Reshaping a minibinder for a DUF3768 protein

The starting design is an 80-residue minibinder that lays its β-sheet against a DUF3768 domain-containing protein from Myxococcia. Every structure and effect on binding here comes from a prediction model, so each is an informed guess that no measurement has checked.

Target: MSPTEKIAHLNDKARKGLLPGSTKVLLTREVTALPEDVLERLVGAVKTFDAFSEENDPYGERDFGAVELEGERYFWKIDYYDRSLRFGAEDPSDTTETVRVLTLMHASEY

Starting design: MLTEYTVTVDKPDSGIRIVSFEIELSDGSEIRLYLFYDFDDGAYWAYAELDGDPDISVFSLVKDVEFDPETLTFRVYIEE

The two are predicted to dock like this:
Amino acid sequence: MSPTEKIAHLNDKARKGLLPGSTKVLLTREVTALPEDVLERLVGAVKTFDAFSEENDPYGERDFGAVELEGERYFWKIDYYDRSLRFGAEDPSDTTETVRVLTLMHASEY
Amino acid sequence: MLTEYTVTVDKPDSGIRIVSFEIELSDGSEIRLYLFYDFDDGAYWAYAELDGDPDISVFSLVKDVEFDPETLTFRVYIEE
Repeated sequence: MSPTEKIAHLNDKARKGLLPGSTKVLLTREVTALPEDVLERLVGAVKTFDAFSEENDPYGERDFGAVELEGERYFWKIDYYDRSLRFGAEDPSDTTETVRVLTLMHASEY
Repeated sequence: MLTEYTVTVDKPDSGIRIVSFEIELSDGSEIRLYLFYDFDDGAYWAYAELDGDPDISVFSLVKDVEFDPETLTFRVYIEE
């Protein structure tokens, strides 16, 4: 498995809630304003996202995507931090030293 | 000081459920925790915001999040 494929596989797991010990979720202001039932559906749409292409994922890391929900457009994005959350991770494939921050945002906040 | 908070998800269901609640910190500021549980695969996440400002540094306050599927209860450990 190439280094990029390993990172992408970990990002799939993080997005699906399968790395709870090394993934944190950040909701932006417009997302926190959503009714909880809408937020539940948004999280579900992010977990099931599979529309990656060379155009929207040119480095193959599967770390960003857009979903449409009830007439609004949202983005999700994964960033890699060290355990202190102060600096970027040195090796995003090392889940023991990397915190993935999954951010859900309205398209207007990007 | 490590403080434990508990919250129960109302059920029964499949799919994702979210519960949220607010915690007032000792300095008078507030955080809101969102706890996500996926009944189909048993996955969960937690999110916190401080006074409506979504900053990743707030995660240093949330020391651990546990979920008991038999009681549908989250336990959240906060250390100021």

Binder residues I16, I18, Y34, F36, W45 and Y47 cover a largely hydrophobic patch that includes target strand residues V25 and L27 and helix residues L39 and V43. At the rim, binder R17 forms a salt bridge with target E40, while D38 and D41 both pair with target K47. Binder I56, on a helix, reaches target Y81, L85 and V101.

Each variant is made from the incumbent, the best design so far, and compared with it. Residues belong to the binder unless marked as the target's.

1. What do W45→E and Y47→F do together? W45 spans target K16, G17, V25, V43 and K47, and Y47 rests on target V25 and L27. Prediction: the variant is about as likely to bind, by the model, and the starting design stays. E45 forms a salt bridge with target K24, and F47 makes backbone hydrogen bonds with target V25 and L27, perhaps offsetting the lost tryptophan.

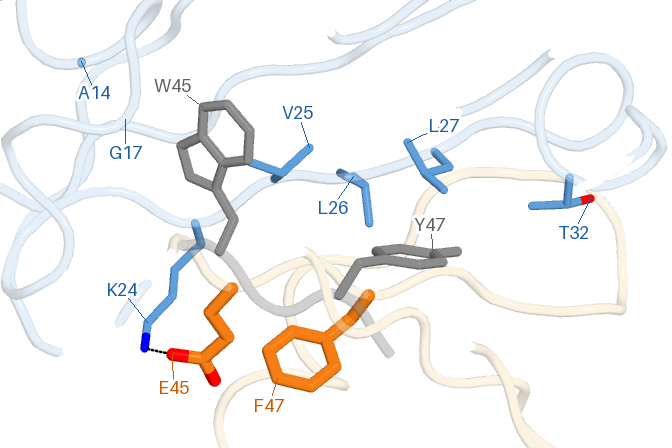
W45→E and Y47→F near target K24, V25 and L27, with old side chains gray, new ones orange and target residues blue. Only one of the repeated predictions is pictured each time, with dashes for its possible hydrogen bonds; some don't hold up in repeat predictions, and the text doesn't count them.

2. How does D41→T affect the loop, where the aspartate pairs with target K47? Prediction: a weaker binder is expected. Threonine finds no lasting contact, and the lost charge pair is the likely cost.

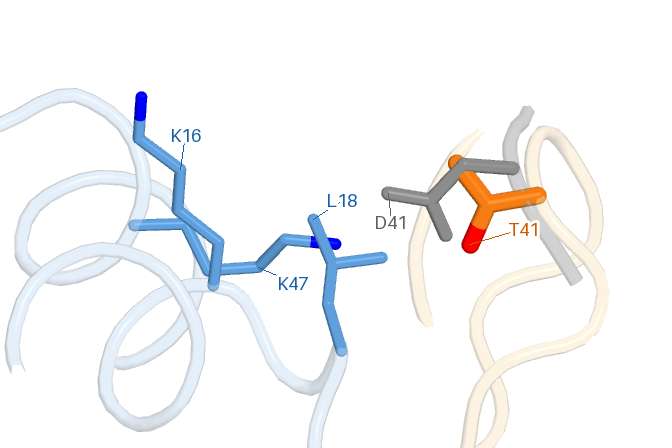
D41→T beside target K16, L18 and K47.

3. What if R17→Y and D41→Y replace the residues paired with target E40 and K47, respectively? Prediction: the model finds binding less likely. Y17 has no steady partner, Y41 lies against target G17 and L18, and the binder shifts. The new packing apparently cannot repay the lost polar contacts.

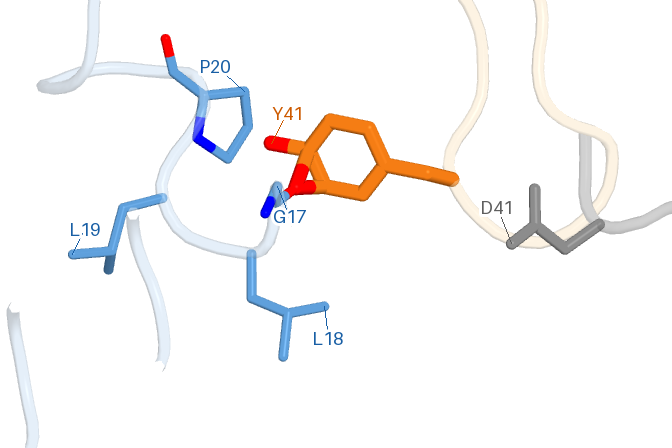
D41→Y near target G17 and L18, with the old binder laid onto the new pose.

4. What comes of A43→L with A46→I? A43 sits against target G17, and A46 grazes target V25. Prediction: this pair is expected to bind more weakly. I46 meets target V25 and L27, but L43 only brushes target G17 and P20, and W45 leaves target K16. Added bulk may unsettle the strand, though neither replacement is isolated.

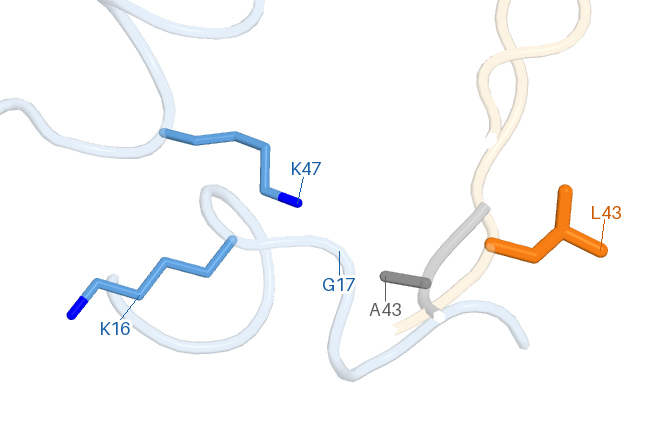
A43→L near target K16, G17 and K47.

5. How do S20→H and D38→M fare? S20 hydrogen-bonds to target E36, and D38 pairs with target K47. Prediction: binding is less likely, by the model. H20 has no regular contact, while M38 lies along target K16 and K47, which W45 no longer touches. Greasy contact seems a poor trade for these polar interactions.

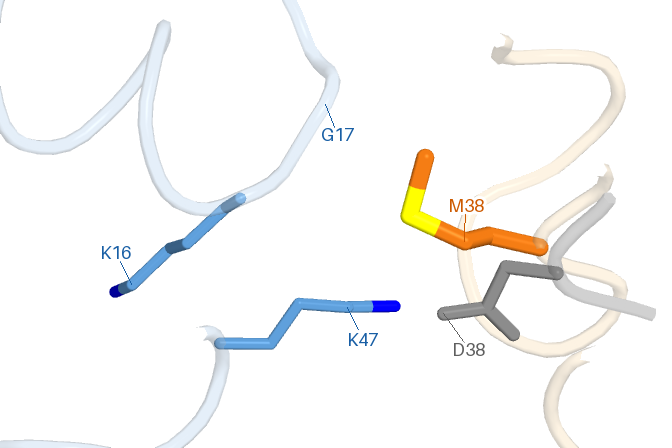
D38→M near target K16 and K47.

6. What happens with Y47→Q, at the ring covering target V25 and L27? Prediction: expected binding is about unchanged, so the incumbent stays. Glutamine touches both residues and also target L26, suggesting that this position does not need an aromatic ring.

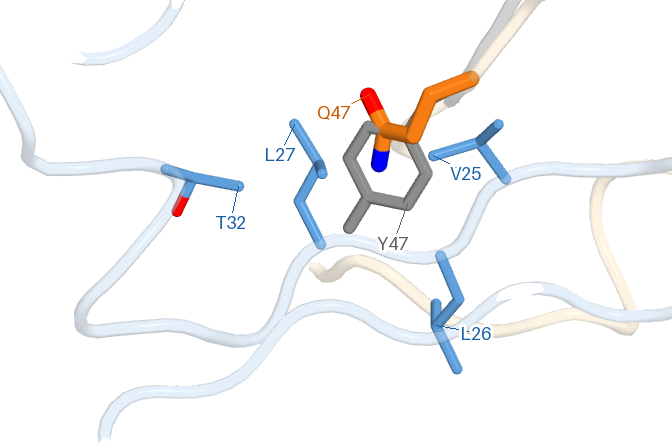
Y47→Q beside target V25, L26 and L27.

7. What does Y34→F do? The tyrosine contacts target L27, T32 and L39 and hydrogen-bonds to the backbone of target T32. Prediction: the model sees little difference, and the variant is not kept. Phenylalanine retains both leucine contacts, so the hydroxyl's bond probably adds little.

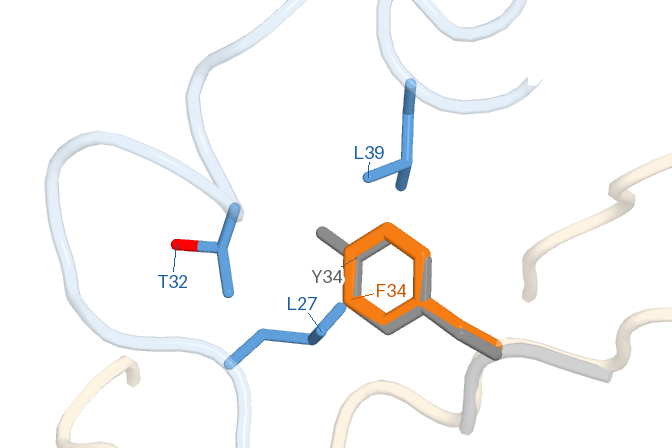
Y34→F among target L27, T32 and L39.

8. What about D38→Y, which puts a ring where aspartate pairs with target K47? Prediction: this variant is expected to be a weaker binder. Tyrosine leans on target V43 and K47, while I16 loses target V43. With no negative charge to offer the lysine, the ring may also crowd its neighbours.

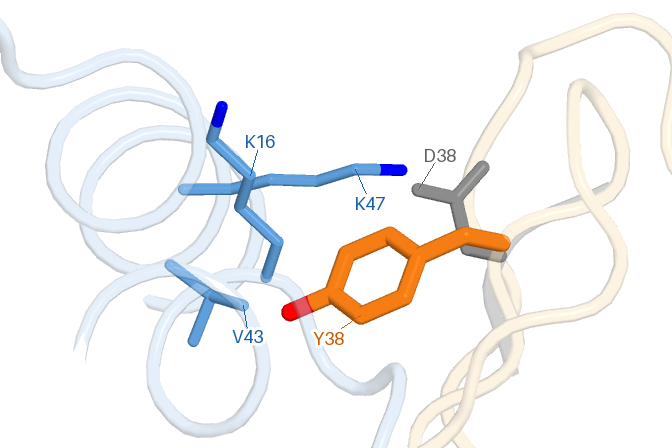
D38→Y near target V43 and K47.

9. How do I18→L and F36→E combine? I18 touches target L39 and E40, with a backbone hydrogen bond to the latter, and F36 covers target L39 and V43. Prediction: the pair is less likely to bind, by the model. L18 preserves its contacts. Binder E36 gives up target L39 and pairs with target K47, while D41 loses that partner. A third acid may simply compete for the same lysine.

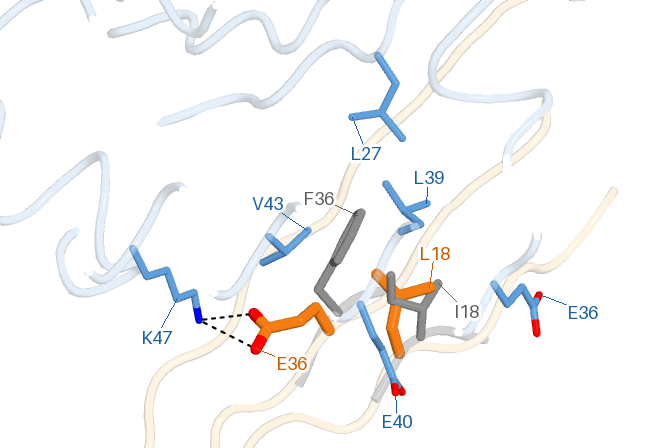
I18→L and F36→E near target L39, E40, V43 and K47.

10. What does the small, polar replacement D38→S do at the salt bridge to target K47? Prediction: weaker binding is expected. Serine hardly reaches the lysine. Since methionine and tyrosine also appear in weaker variants, charge probably matters more here than size.

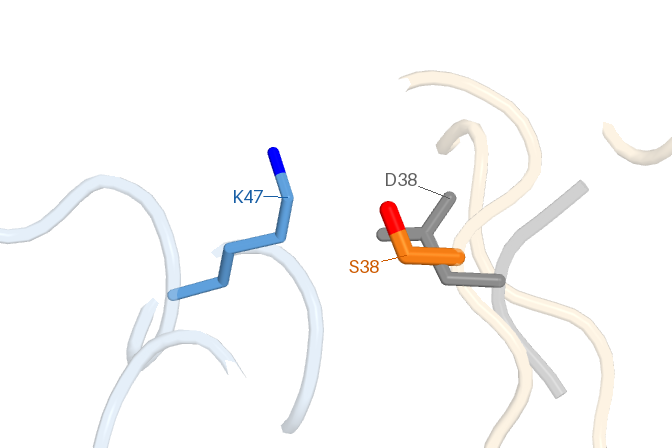
D38→S beside target K47.

11. What follows from Y47→T with I56→L? Y47 covers target V25 and L27, and I56 touches target Y81, L85 and V101. Prediction: the variant is expected to be a stronger binder and becomes the incumbent. T47 keeps both contacts, L56 trades target L85 for L26, and Y44 gains a backbone hydrogen bond to target G17. The sheet may seat better, even though R17 loses its salt bridge. Neither replacement can claim the credit alone.

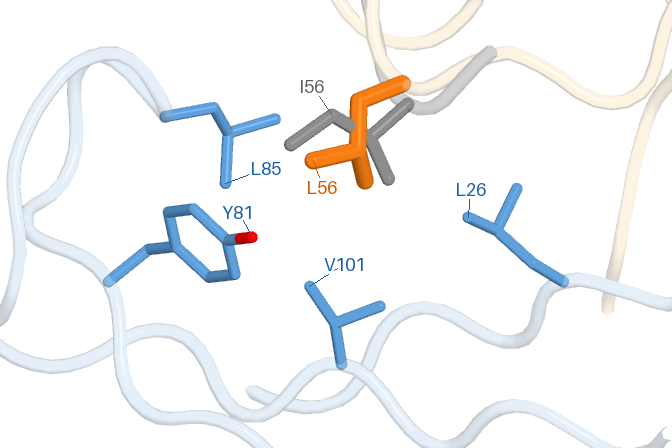
I56→L among target L26, Y81, L85 and V101.

12. How does the incumbent take A48→V and P54→V? A48 skims target V25, and P54 rests on target L27 and T28. Prediction: it becomes far less likely to bind, by the model. Both valines touch the target only lightly, and backbone bonds to target R15 and G17 disappear. Losing proline's rigidity or crowding the strand could be responsible.

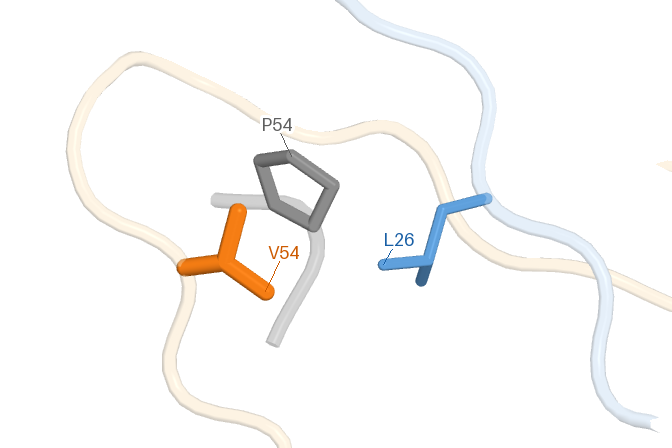
P54→V near target L26, with the old binder laid onto the new pose.

13. What is the effect of D41→E with A43→Y? D41 pairs with target K47, and A43 nestles against target G17. Prediction: the expected result is a weaker binder. E41 keeps the charge but not the salt bridge, Y43 just grazes target P20, and both Y44 and W45 lose target G17. This corner may have little room for longer side chains.

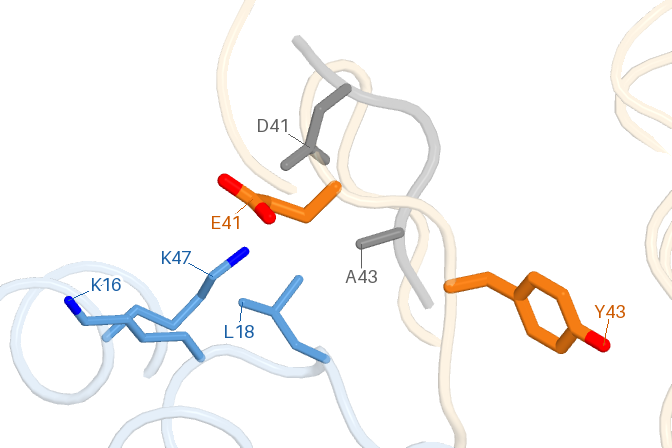
D41→E and A43→Y near target K16, L18 and K47, with the old binder laid onto the new pose.

14. What does L56→K do where leucine meets target L26, Y81 and V101? Prediction: by the model, the variant is less likely to bind. Lysine makes no stable contact, plausibly because its charge prefers water to this hydrophobic patch.

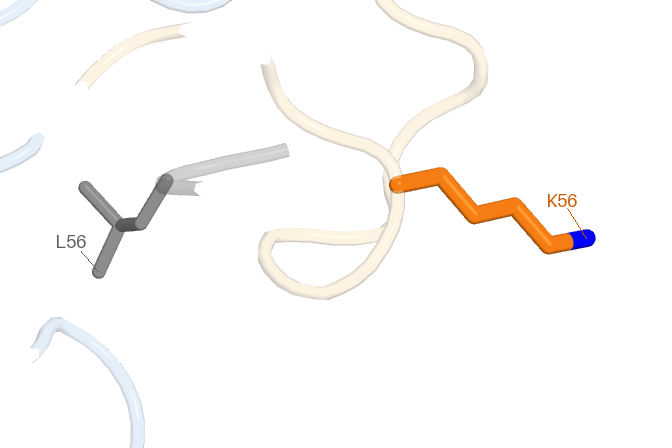
L56→K, with no target residue close enough to be drawn.

15. What do F36→L and Y44→Q change? F36 now touches target L27, L39 and V43, while Y44 contacts target P20 and bonds through its backbone to target G17. Prediction: a stronger binder is expected, and this becomes the incumbent. L36 keeps only target V43, Q44 preserves both interactions, and A46 gains a backbone hydrogen bond with target V25. Together, the slimmer side chains may let the strands pair more closely.

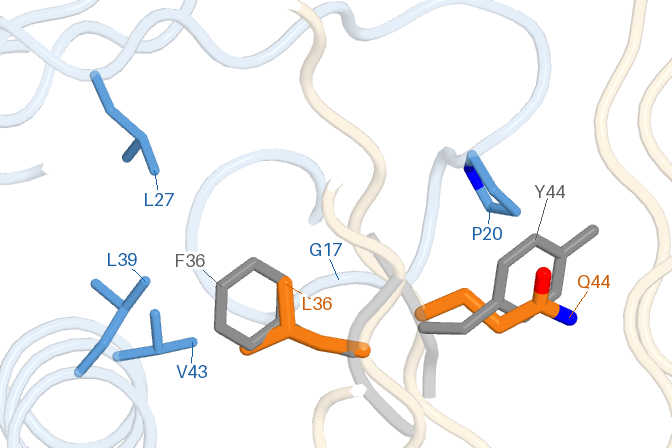
F36→L and Y44→Q near target G17, P20, L39 and V43.

16. How do Y34→L and L56→Y work out? Y34 by now only brushes target T32 and L39, and L56 sits against target L26, Y81 and V101. Prediction: the variant is expected to be a much weaker binder. L34 contacts target L39, and Y56 adds a hydrogen bond to target Y81. However, I18 loses its backbone bond, and W45 moves from target K16 and K47 toward V46, L102 and L104. The local gains may come at the expense of the overall fit.

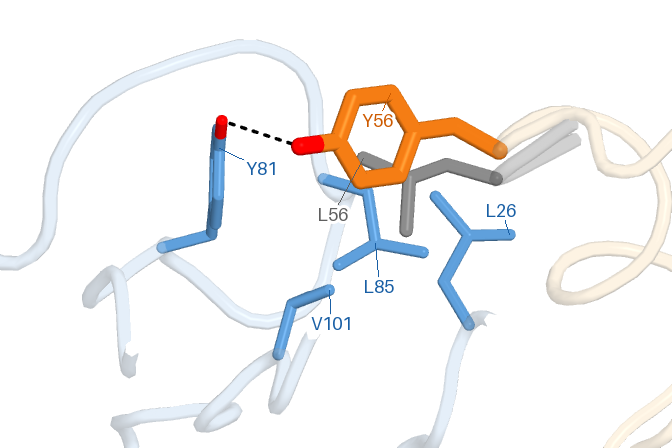
L56→Y among target L26, Y81, L85 and V101.

17. What does A43→S do, adding a hydroxyl beside target G17? Prediction: the model rates binding as less likely. Serine hydrogen-bonds to target K47 and the backbone of target K16, but Q44 loses target G17 and P20. The new bonds seem to disturb a better arrangement next door.

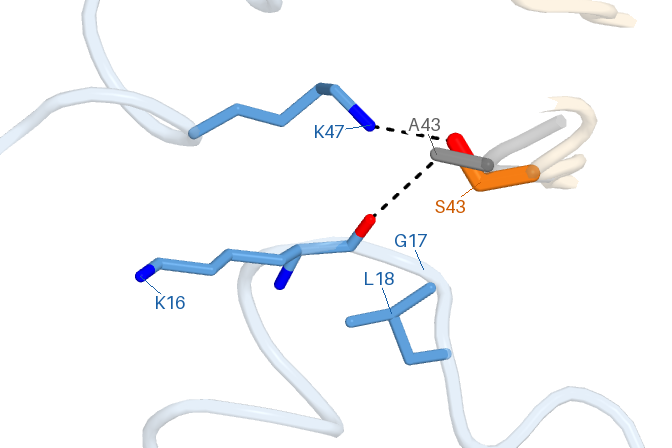
A43→S beside target K16, G17 and K47.

18. How does I16→V, shorter by one carbon, affect a position touching target E40 and V43? Prediction: the variant is much less likely to bind, by the model. Valine no longer reaches target V43, and W45 loses target R15, K16 and K47. That one carbon may support the surrounding packing.

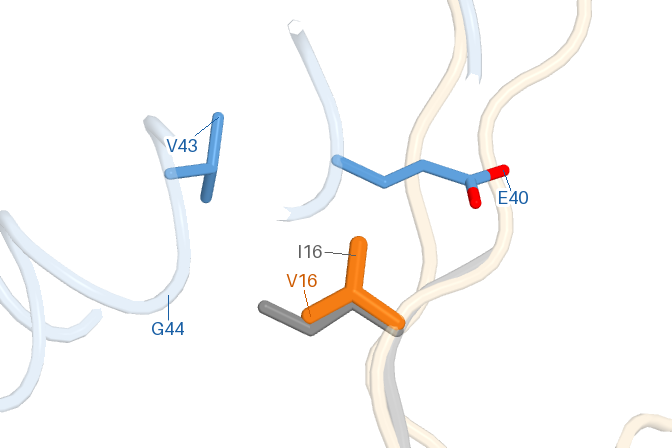
I16→V beside target E40, V43 and G44.

19. What does L2→I do on the first strand, where leucine has no steady target contact? Prediction: the variant is expected to be a stronger binder and takes over as incumbent. Isoleucine has no steady contact either, so the interface does not explain the gain.

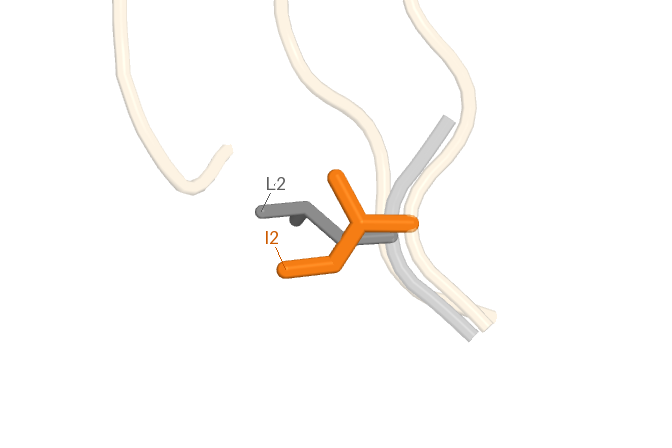
L2→I, with the old binder laid onto the new pose and no target residue close enough to be drawn.

The best design overall is variant 19, carrying L2→I, F36→L, Y44→Q, Y47→T and I56→L. By the model, it is far more likely to bind than the starting design, and its interface is predicted with confidence.

Final design: MITEYTVTVDKPDSGIRIVSFEIELSDGSEIRLYLLYDFDDGAQWATAELDGDPDLSVFSLVKDVEFDPETLTFRVYIEE

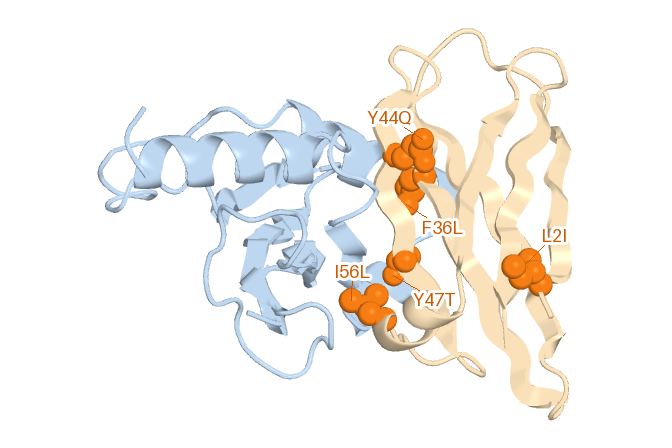
The final complex, with the target pale blue, the binder pale orange and side chains that differ from the start as orange spheres.

What does this target want from a binder? The predictions favor aliphatic side chains against its helix: isoleucine at 16, long enough to reach target V43, with I18 on target L39 and L36 alongside. They favor aspartates at both 38 and 41 for target K47, and leucine at 56 against target L26 and V101.

Along the binder's fourth strand, they favor alanine at 43 and hydrogen bonds from Q44, W45, A46 and T47 to the backbone of target G17, R15 and V25. W45 makes broad contact, although one paired variant does about as well without it. Positions 36, 44 and 47 need no aromatic ring.

The changes the predictions disfavor are shortening I16, replacing either aspartate, putting bulk or a hydroxyl at 43, and placing lysine at 56. The paired replacements at 48 and 54, and at 34 and 56, are also best avoided. A new contact appears to be worth little if it disturbs the fit around it.